Researcher: Which surface of the target, a DUF4367 domain-containing protein from Blautia, does this minibinder cover?

Target: MSFDYQKNGDVVSFEQQKFNSKLIPSGDIIATVNGTNLYYVHYINKVVSDDYELTEQDKKDQASGKLVFSYDDSASQIDVSQVQSVNWNKDDIQYDLLQIDGKLSAGELADMAKEVINNRR

Starting binder: MTEEELRRFFKENEEFIRALLRSQGVSDEEIERFLDSAEAVIESKGDADEITFRVGDGTLTVRLRQ

Predicted structure:
Amino acid sequence: MSFDYQKNGDVVSFEQQKFNSKLIPSGDIIATVNGTNLYYVHYINKVVSDDYELTEQDKKDQASGKLVFSYDDSASQIDVSQVQSVNWNKDDIQYDLLQIDGKLSAGELADMAKEVINNRR
Amino acid sequence: MTEEELRRFFKENEEFIRALLRSQGVSDEEIERFLDSAEAVIESKGDADEITFRVGDGTLTVRLRQ
């Protein structure tokens, strides 16, 4: 299950899916709500053509987790976006609250995640 | 997704949907109009994998699968 709200290219989305061993929370723990850890990750996504060659800085940023590439042959230029995620696992469900280029802070995203957790007790 | 699944989704997630929309600058009046009108949109779409709502200056999309 997912839903998203899109306005002027900015996206806030929420997704939930049944947990499996390959879907583990990622990022740094930024809060704990009733024994559930909230994980936060922030990275840059670059959309590039298939023939794009990574720079040395790109390789360093990718290895550190700051940068992710998506490939689209119709890309005429490099599209860059910021991705922030607060994610958690509870009762065999993986949750992901994600923002693309929006203005919510990590704390604001975590507060929204706490509301989801508290409303689904 | 069925109409009943979508109605249940809105009922179970109403407070979070309100909080999400409010965080994106949607006024309380616009949120109430959306929630009041959502039933008619659900009925008009019937069963669908994805339903899209215009809310404030943006678009809310709901998917139960994928």

Modeller: It covers a sheet edge and the face beside it. The binder's second strand pairs with the target's Ser2, Asp4 and Gln6, while its first helix lies across the target's Phe3, Tyr5, Val12, Phe14, Met112 and Val116. Every structure and outcome here is computed, with nothing measured.

Researcher: Is Leu20Tyr/Leu64Trp a downgrade from the starting design, our first parent?

Modeller: Yes, a predicted downgrade. Binder Leu20 sits among the target's Phe3, Tyr5, Val12 and Met112. Tyrosine hydrogen-bonds to the target backbone there, but binder Phe16 loses the target's Phe3 and Phe14, suggesting crowding. Trp64 touches target Met1 as leucine does. Neither mutation is isolated.

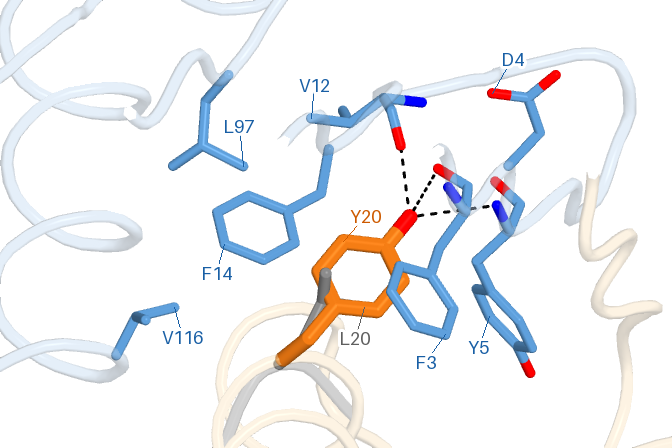
Leu20Tyr near target Phe3, Tyr5 and Val12, with the old binder laid onto the new pose, the old side chain gray, the new orange and target residues blue. In every panel, a dashed line is a polar contact in that particular model; the text goes by what most predictions agree on, which may be fewer bonds.

Researcher: Does Gly56Met/Gly58Trp outperform the parent?

Modeller: No, it is predicted to underperform badly, and the model cannot place it reliably. In the parent, loop residue Gly56 grazes target Tyr5, and Gly58 in the second strand makes a backbone hydrogen bond to it. Large side chains may not fit this turn.

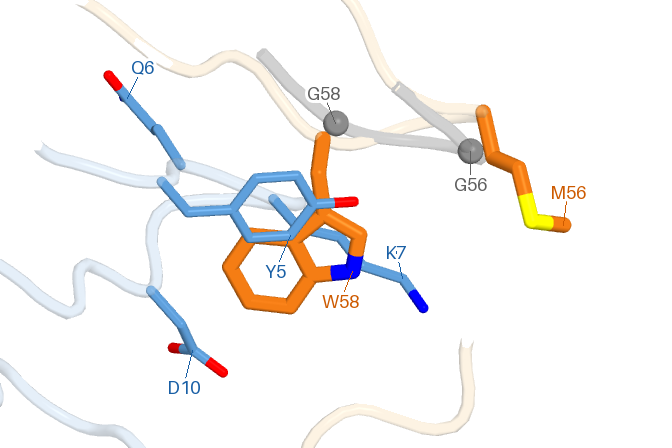
Gly56Met/Gly58Trp laid onto the parent's pose, beside target Tyr5, Gln6 and Lys7.

Researcher: Would Arg65Asn make binding worse or better?

Modeller: Neither, by prediction. Arg65, in the binder's tail, has no lasting contact. Asparagine hydrogen-bonds to the backbone of target Met1, apparently for little gain.

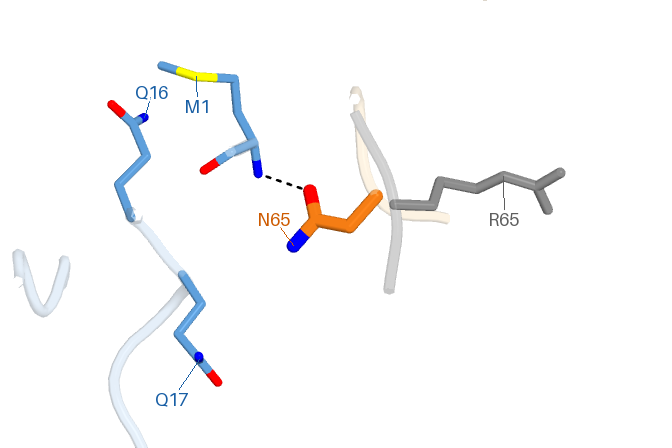
Arg65Asn near target Met1, Gln16 and Gln17.

Researcher: Should Thr61Ala count as a downgrade?

Modeller: No, it is modelled as a lateral move. This strand position pairs with target Asp4 through its backbone, which alanine does equally well.

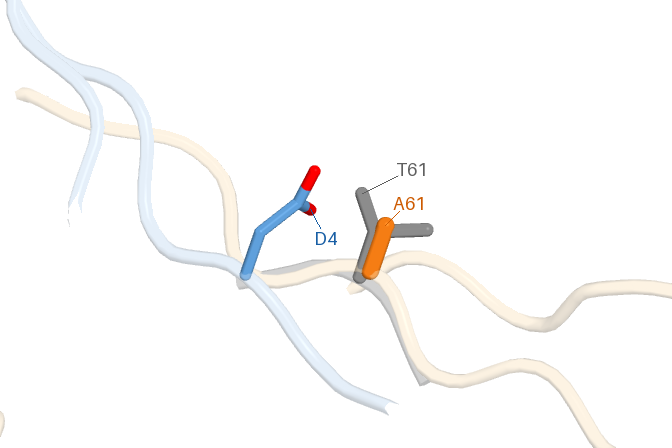
Thr61Ala opposite target Asp4.

Researcher: Does Glu15Arg/Leu64Gln beat the parent?

Modeller: No, their predicted binding is alike. On the helix, Glu15 only brushes the target's Glu115 and Asn119, whereas arginine forms a salt bridge with Glu115 and rests against Asn119. Gln64 gives up leucine's contact with target Met1. The effects may cancel, or both may be small.

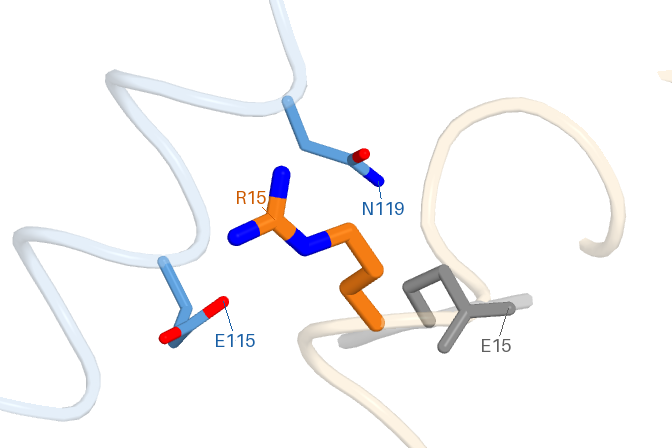
Glu15Arg with target Glu115 and Asn119.

Researcher: Would Phe16Val/Leu60Tyr help or hurt?

Modeller: It is expected to hurt. Binder Phe16 fills the space between the target's Phe3, Phe14, Met112 and Val116. Valine keeps only Phe14 of these, and touches Arg120. On the strand, Tyr60 adds target Phe3 to leucine's Tyr5 contact, but binder Leu20 loses much of its packing. Either mutation could be unsettling the helix.

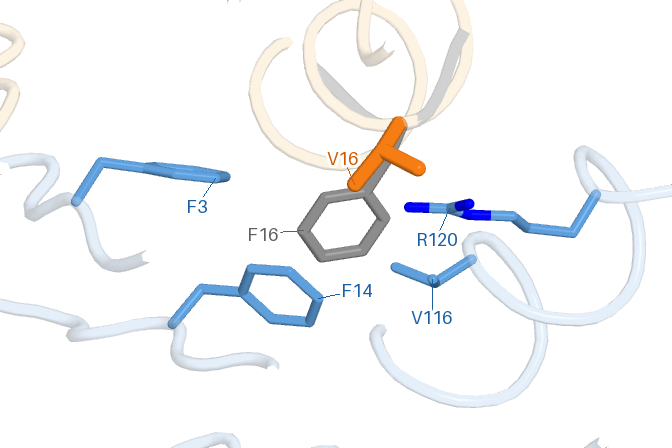
Phe16Val near target Phe3, Phe14, Val116 and Arg120, with the old binder laid onto the new pose.

Researcher: Is Phe16Val/Ser23Asp a step down?

Modeller: Yes, a predicted step down. Val16 keeps the target's Phe3, Phe14 and Val116 but misses Met112. Further along the helix, Asp23 retains serine's contact with target Leu104 and adds Met112, putting a charge against nonpolar side chains. Valine may be too small, though aspartate could share the blame.

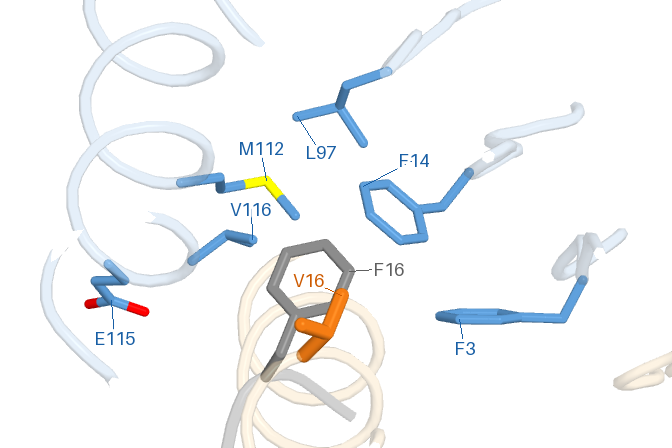
Phe16Val among target Phe3, Phe14, Met112 and Val116.

Researcher: Does Phe16Ile/Ala19His outperform the parent?

Modeller: Yes, it outperforms in the prediction and becomes the parent. Ile16 holds the target's Phe3, Met112 and Val116, though not Phe14. Ala19 hardly reaches target Glu115, while histidine hydrogen-bonds to it and lies against Met112. Plausibly isoleucine preserves the hydrophobic core and histidine extends its rim, but their shares are unknown.

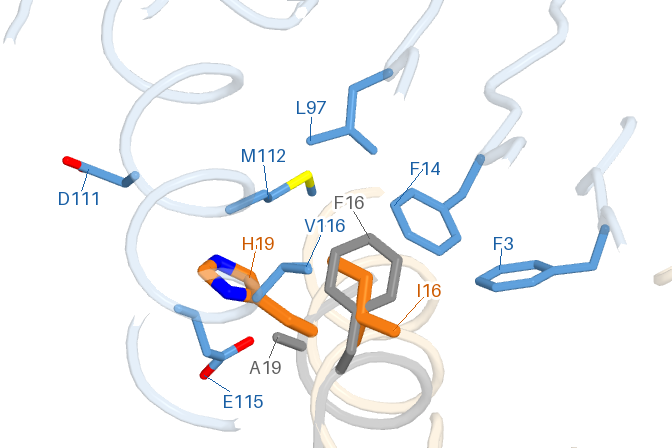
Phe16Ile/Ala19His against target Phe3, Met112, Glu115 and Val116.

Researcher: Would Glu5Met/Glu15Ala be worse or better?

Modeller: Neither, as modelled. Glu5, early in the helix, skims target Met1, and methionine finds no stable partner. Ala15 removes a like charge near target Glu115 but also a hydrogen bond to Asn119, perhaps an even trade.

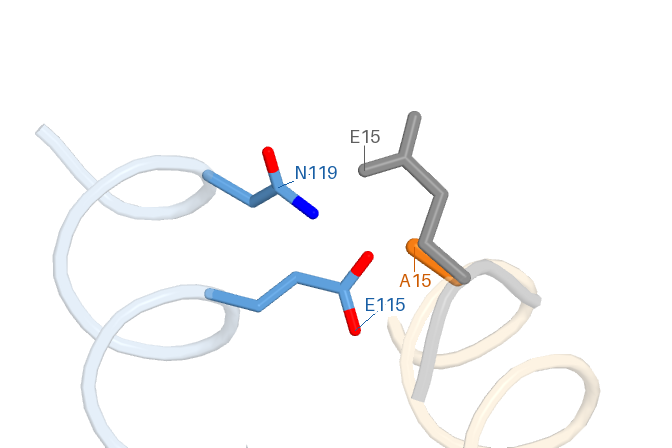
Glu15Ala near target Glu115 and Asn119.

Researcher: Is Leu20Val/Arg65Asn a downgrade?

Modeller: No, a predicted upgrade, and both mutations carry forward. Val20 keeps the target's Phe3 and Val12 while releasing Tyr5 and Met112. Asn65 turns a glancing contact into hydrogen bonds with the backbone of target Met1 and Gln16. Binder Phe9 also gains target Ser2, and binder Asn13 bonds to Gln16, so the smaller valine may let the helix settle. Arg65Asn alone is neutral on the earlier parent, which hints at valine or the combination without settling it.

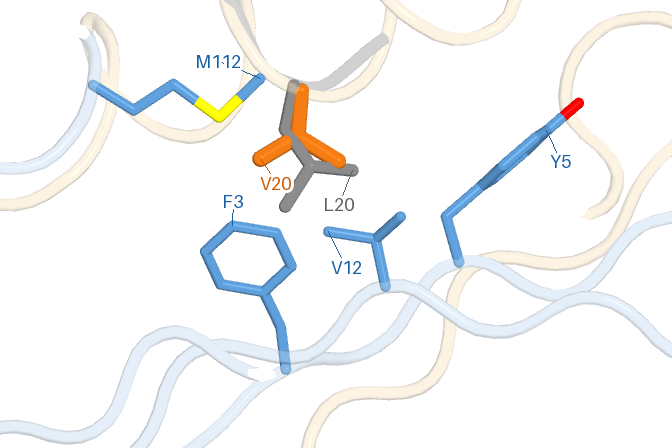
Leu20Val among target Phe3, Tyr5, Val12 and Met112.

Researcher: Does Glu15His/Leu64Phe do better than this parent?

Modeller: No, they are predicted to perform alike. His15 rests against target Asn119 and removes the like charge beside Glu115, while Phe64 keeps leucine's contact with target Met1. Both positions seem peripheral.

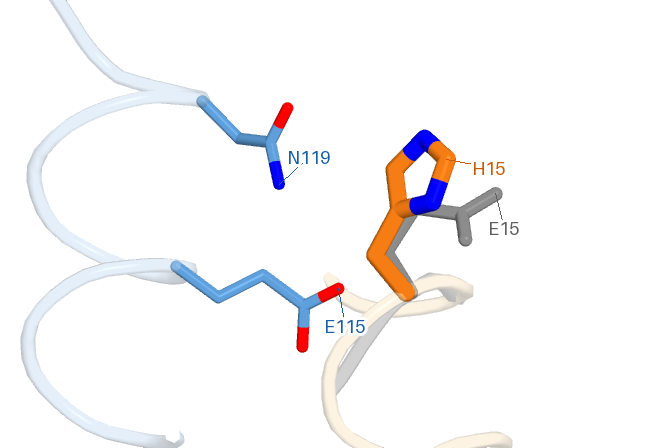
Glu15His near target Glu115 and Asn119.

Researcher: Would Phe9Leu weaken binding or strengthen it?

Modeller: The prediction is weaker binding. From the helix, Phe9 spans the target's Met1, Ser2 and Phe3, but leucine reaches only Met1. Binder Leu64 also loses target Met1. The broad ring probably holds this end of the target strand in place.

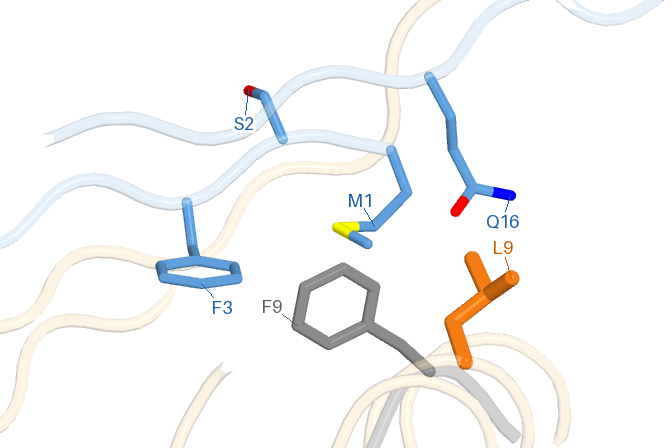
Phe9Leu beside target Met1, Ser2 and Phe3.

Researcher: Should Gly58Ser be considered a downgrade?

Modeller: Yes, a large predicted downgrade. Serine still hydrogen-bonds to target Tyr5 and touches Tyr5 and Lys7, but binder Val55 loses its backbone bond to Tyr5, and binder Ile16 loses target Met112. Even a small side chain seems to disturb the turn, perhaps because it needs glycine's close approach or backbone freedom.

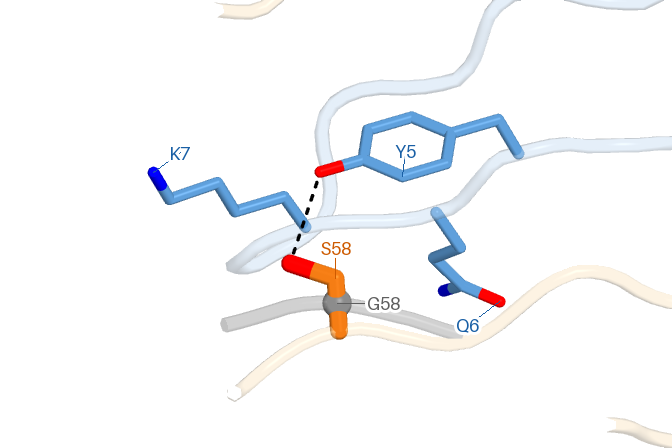
Gly58Ser beside target Tyr5, Gln6 and Lys7.

Researcher: Does Gly58Glu/Leu64Phe outperform the parent?

Modeller: No, it falls far short in the prediction. Glu58 lies against the target's Tyr5 and Lys7, but the backbone bonds from binder positions 55 and 58 to Tyr5 disappear, as does binder Asp57's contact with Lys7. Phe64 still touches target Met1 and also appears in a neutral mutant, so glutamate is the likelier cause.

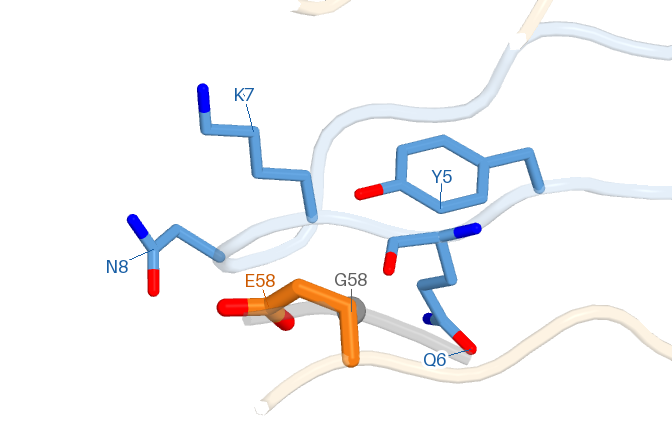
Gly58Glu near target Tyr5, Lys7 and Asn8.

Researcher: Would Leu6Val make the binder worse or better?

Modeller: Better, by prediction, so it joins the parent. Either side chain at this helix position only grazes target Met1, and the change elsewhere is that binder Asn65 meets target Glu15. The contacts do not really explain the gain.

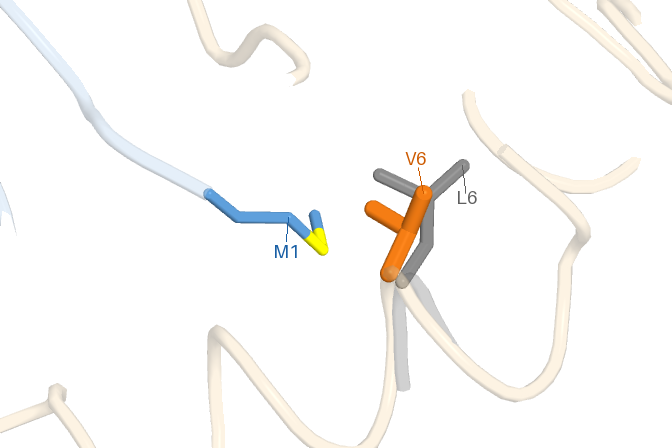
Leu6Val near target Met1.

Researcher: Is His19Arg a downgrade?

Modeller: No, essentially a lateral move as modelled, so histidine stays. Both lie against the target's Met112 and Glu115, and arginine swaps the hydrogen bond to Glu115 for a salt bridge. Reaching that glutamate may matter more than carrying a full charge.

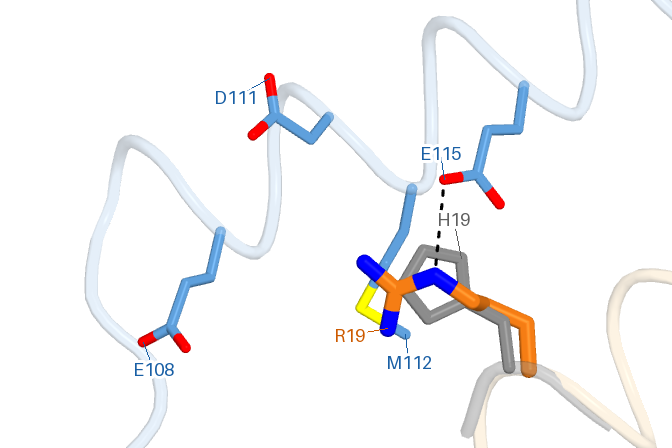
His19Arg with target Met112 and Glu115.

Researcher: Does Asn13Asp/Val20Ala outperform the parent?

Modeller: No, it is predicted to underperform by a wide margin. On the helix, Asp13 replaces asparagine's hydrogen bond to target Arg120 with a salt bridge and also bonds to Gln16. Ala20 keeps target Phe3 but loses Val12, and binder Phe9 comes away from target Ser2 and Phe3. Alanine may leave a cavity, although the cost of stripping water from aspartate could contribute.

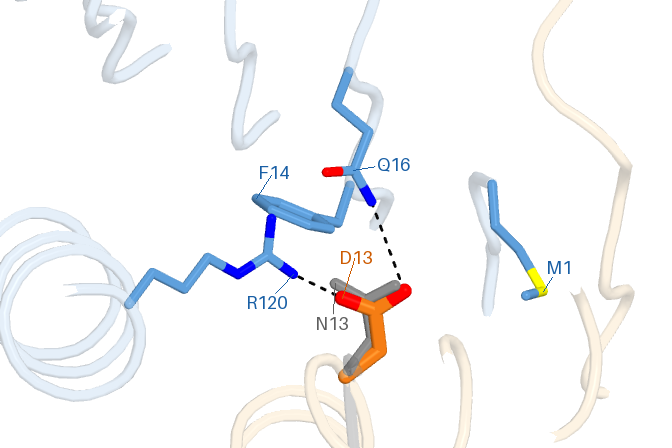
Asn13Asp near target Gln16 and Arg120.

Researcher: Which design comes out best overall?

Modeller: The one carrying Leu6Val/Phe16Ile/Ala19His/Leu20Val/Arg65Asn. It is predicted to bind far better than the start, with a confidently modelled interface.

Final binder: MTEEEVRRFFKENEEIIRHVLRSQGVSDEEIERFLDSAEAVIESKGDADEITFRVGDGTLTVRLNQ

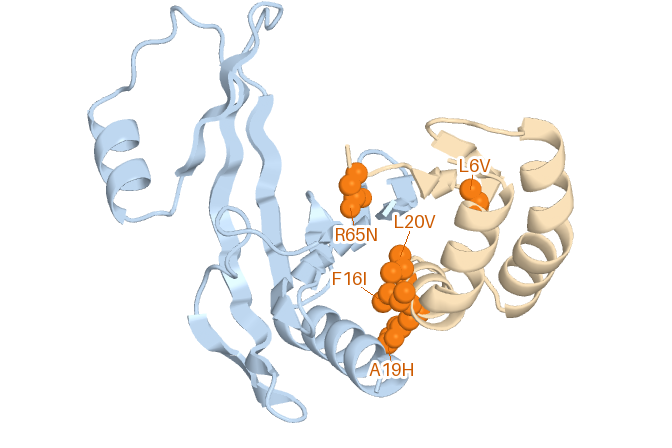
The final complex, with the target pale blue, the binder pale orange and side chains that differ from the start as orange spheres.

Researcher: What does this target want from a binder?

Modeller: The predictions favor backbone pairing along the target's edge strand, through binder positions 59, 61 and 63, with Arg63 forming a salt bridge to target Asp4. Keep binder Gly58 beside target Tyr5, since every mutant replacing it fares far worse.

Over the target's Phe3, Val12, Met112 and Val116, they favor hydrophobic side chains of the right size: aromatic Phe9, isoleucine at 16 and valine at 20. Avoid leucine at 9, and be wary of valine at 16 and tyrosine or alanine at 20, though those three appear only in double mutants. Valine is preferred at binder position 6 for unclear reasons.

At the rim, histidine or arginine at 19 suits target Glu115, and the best design keeps Asn13 by target Arg120 and Asn65 by target Met1. Binder positions 5, 15 and 64 and the side chain at 61 look tolerant. No mutant that adds a salt bridge improves predicted binding, so the fit of the helix and the turn comes first.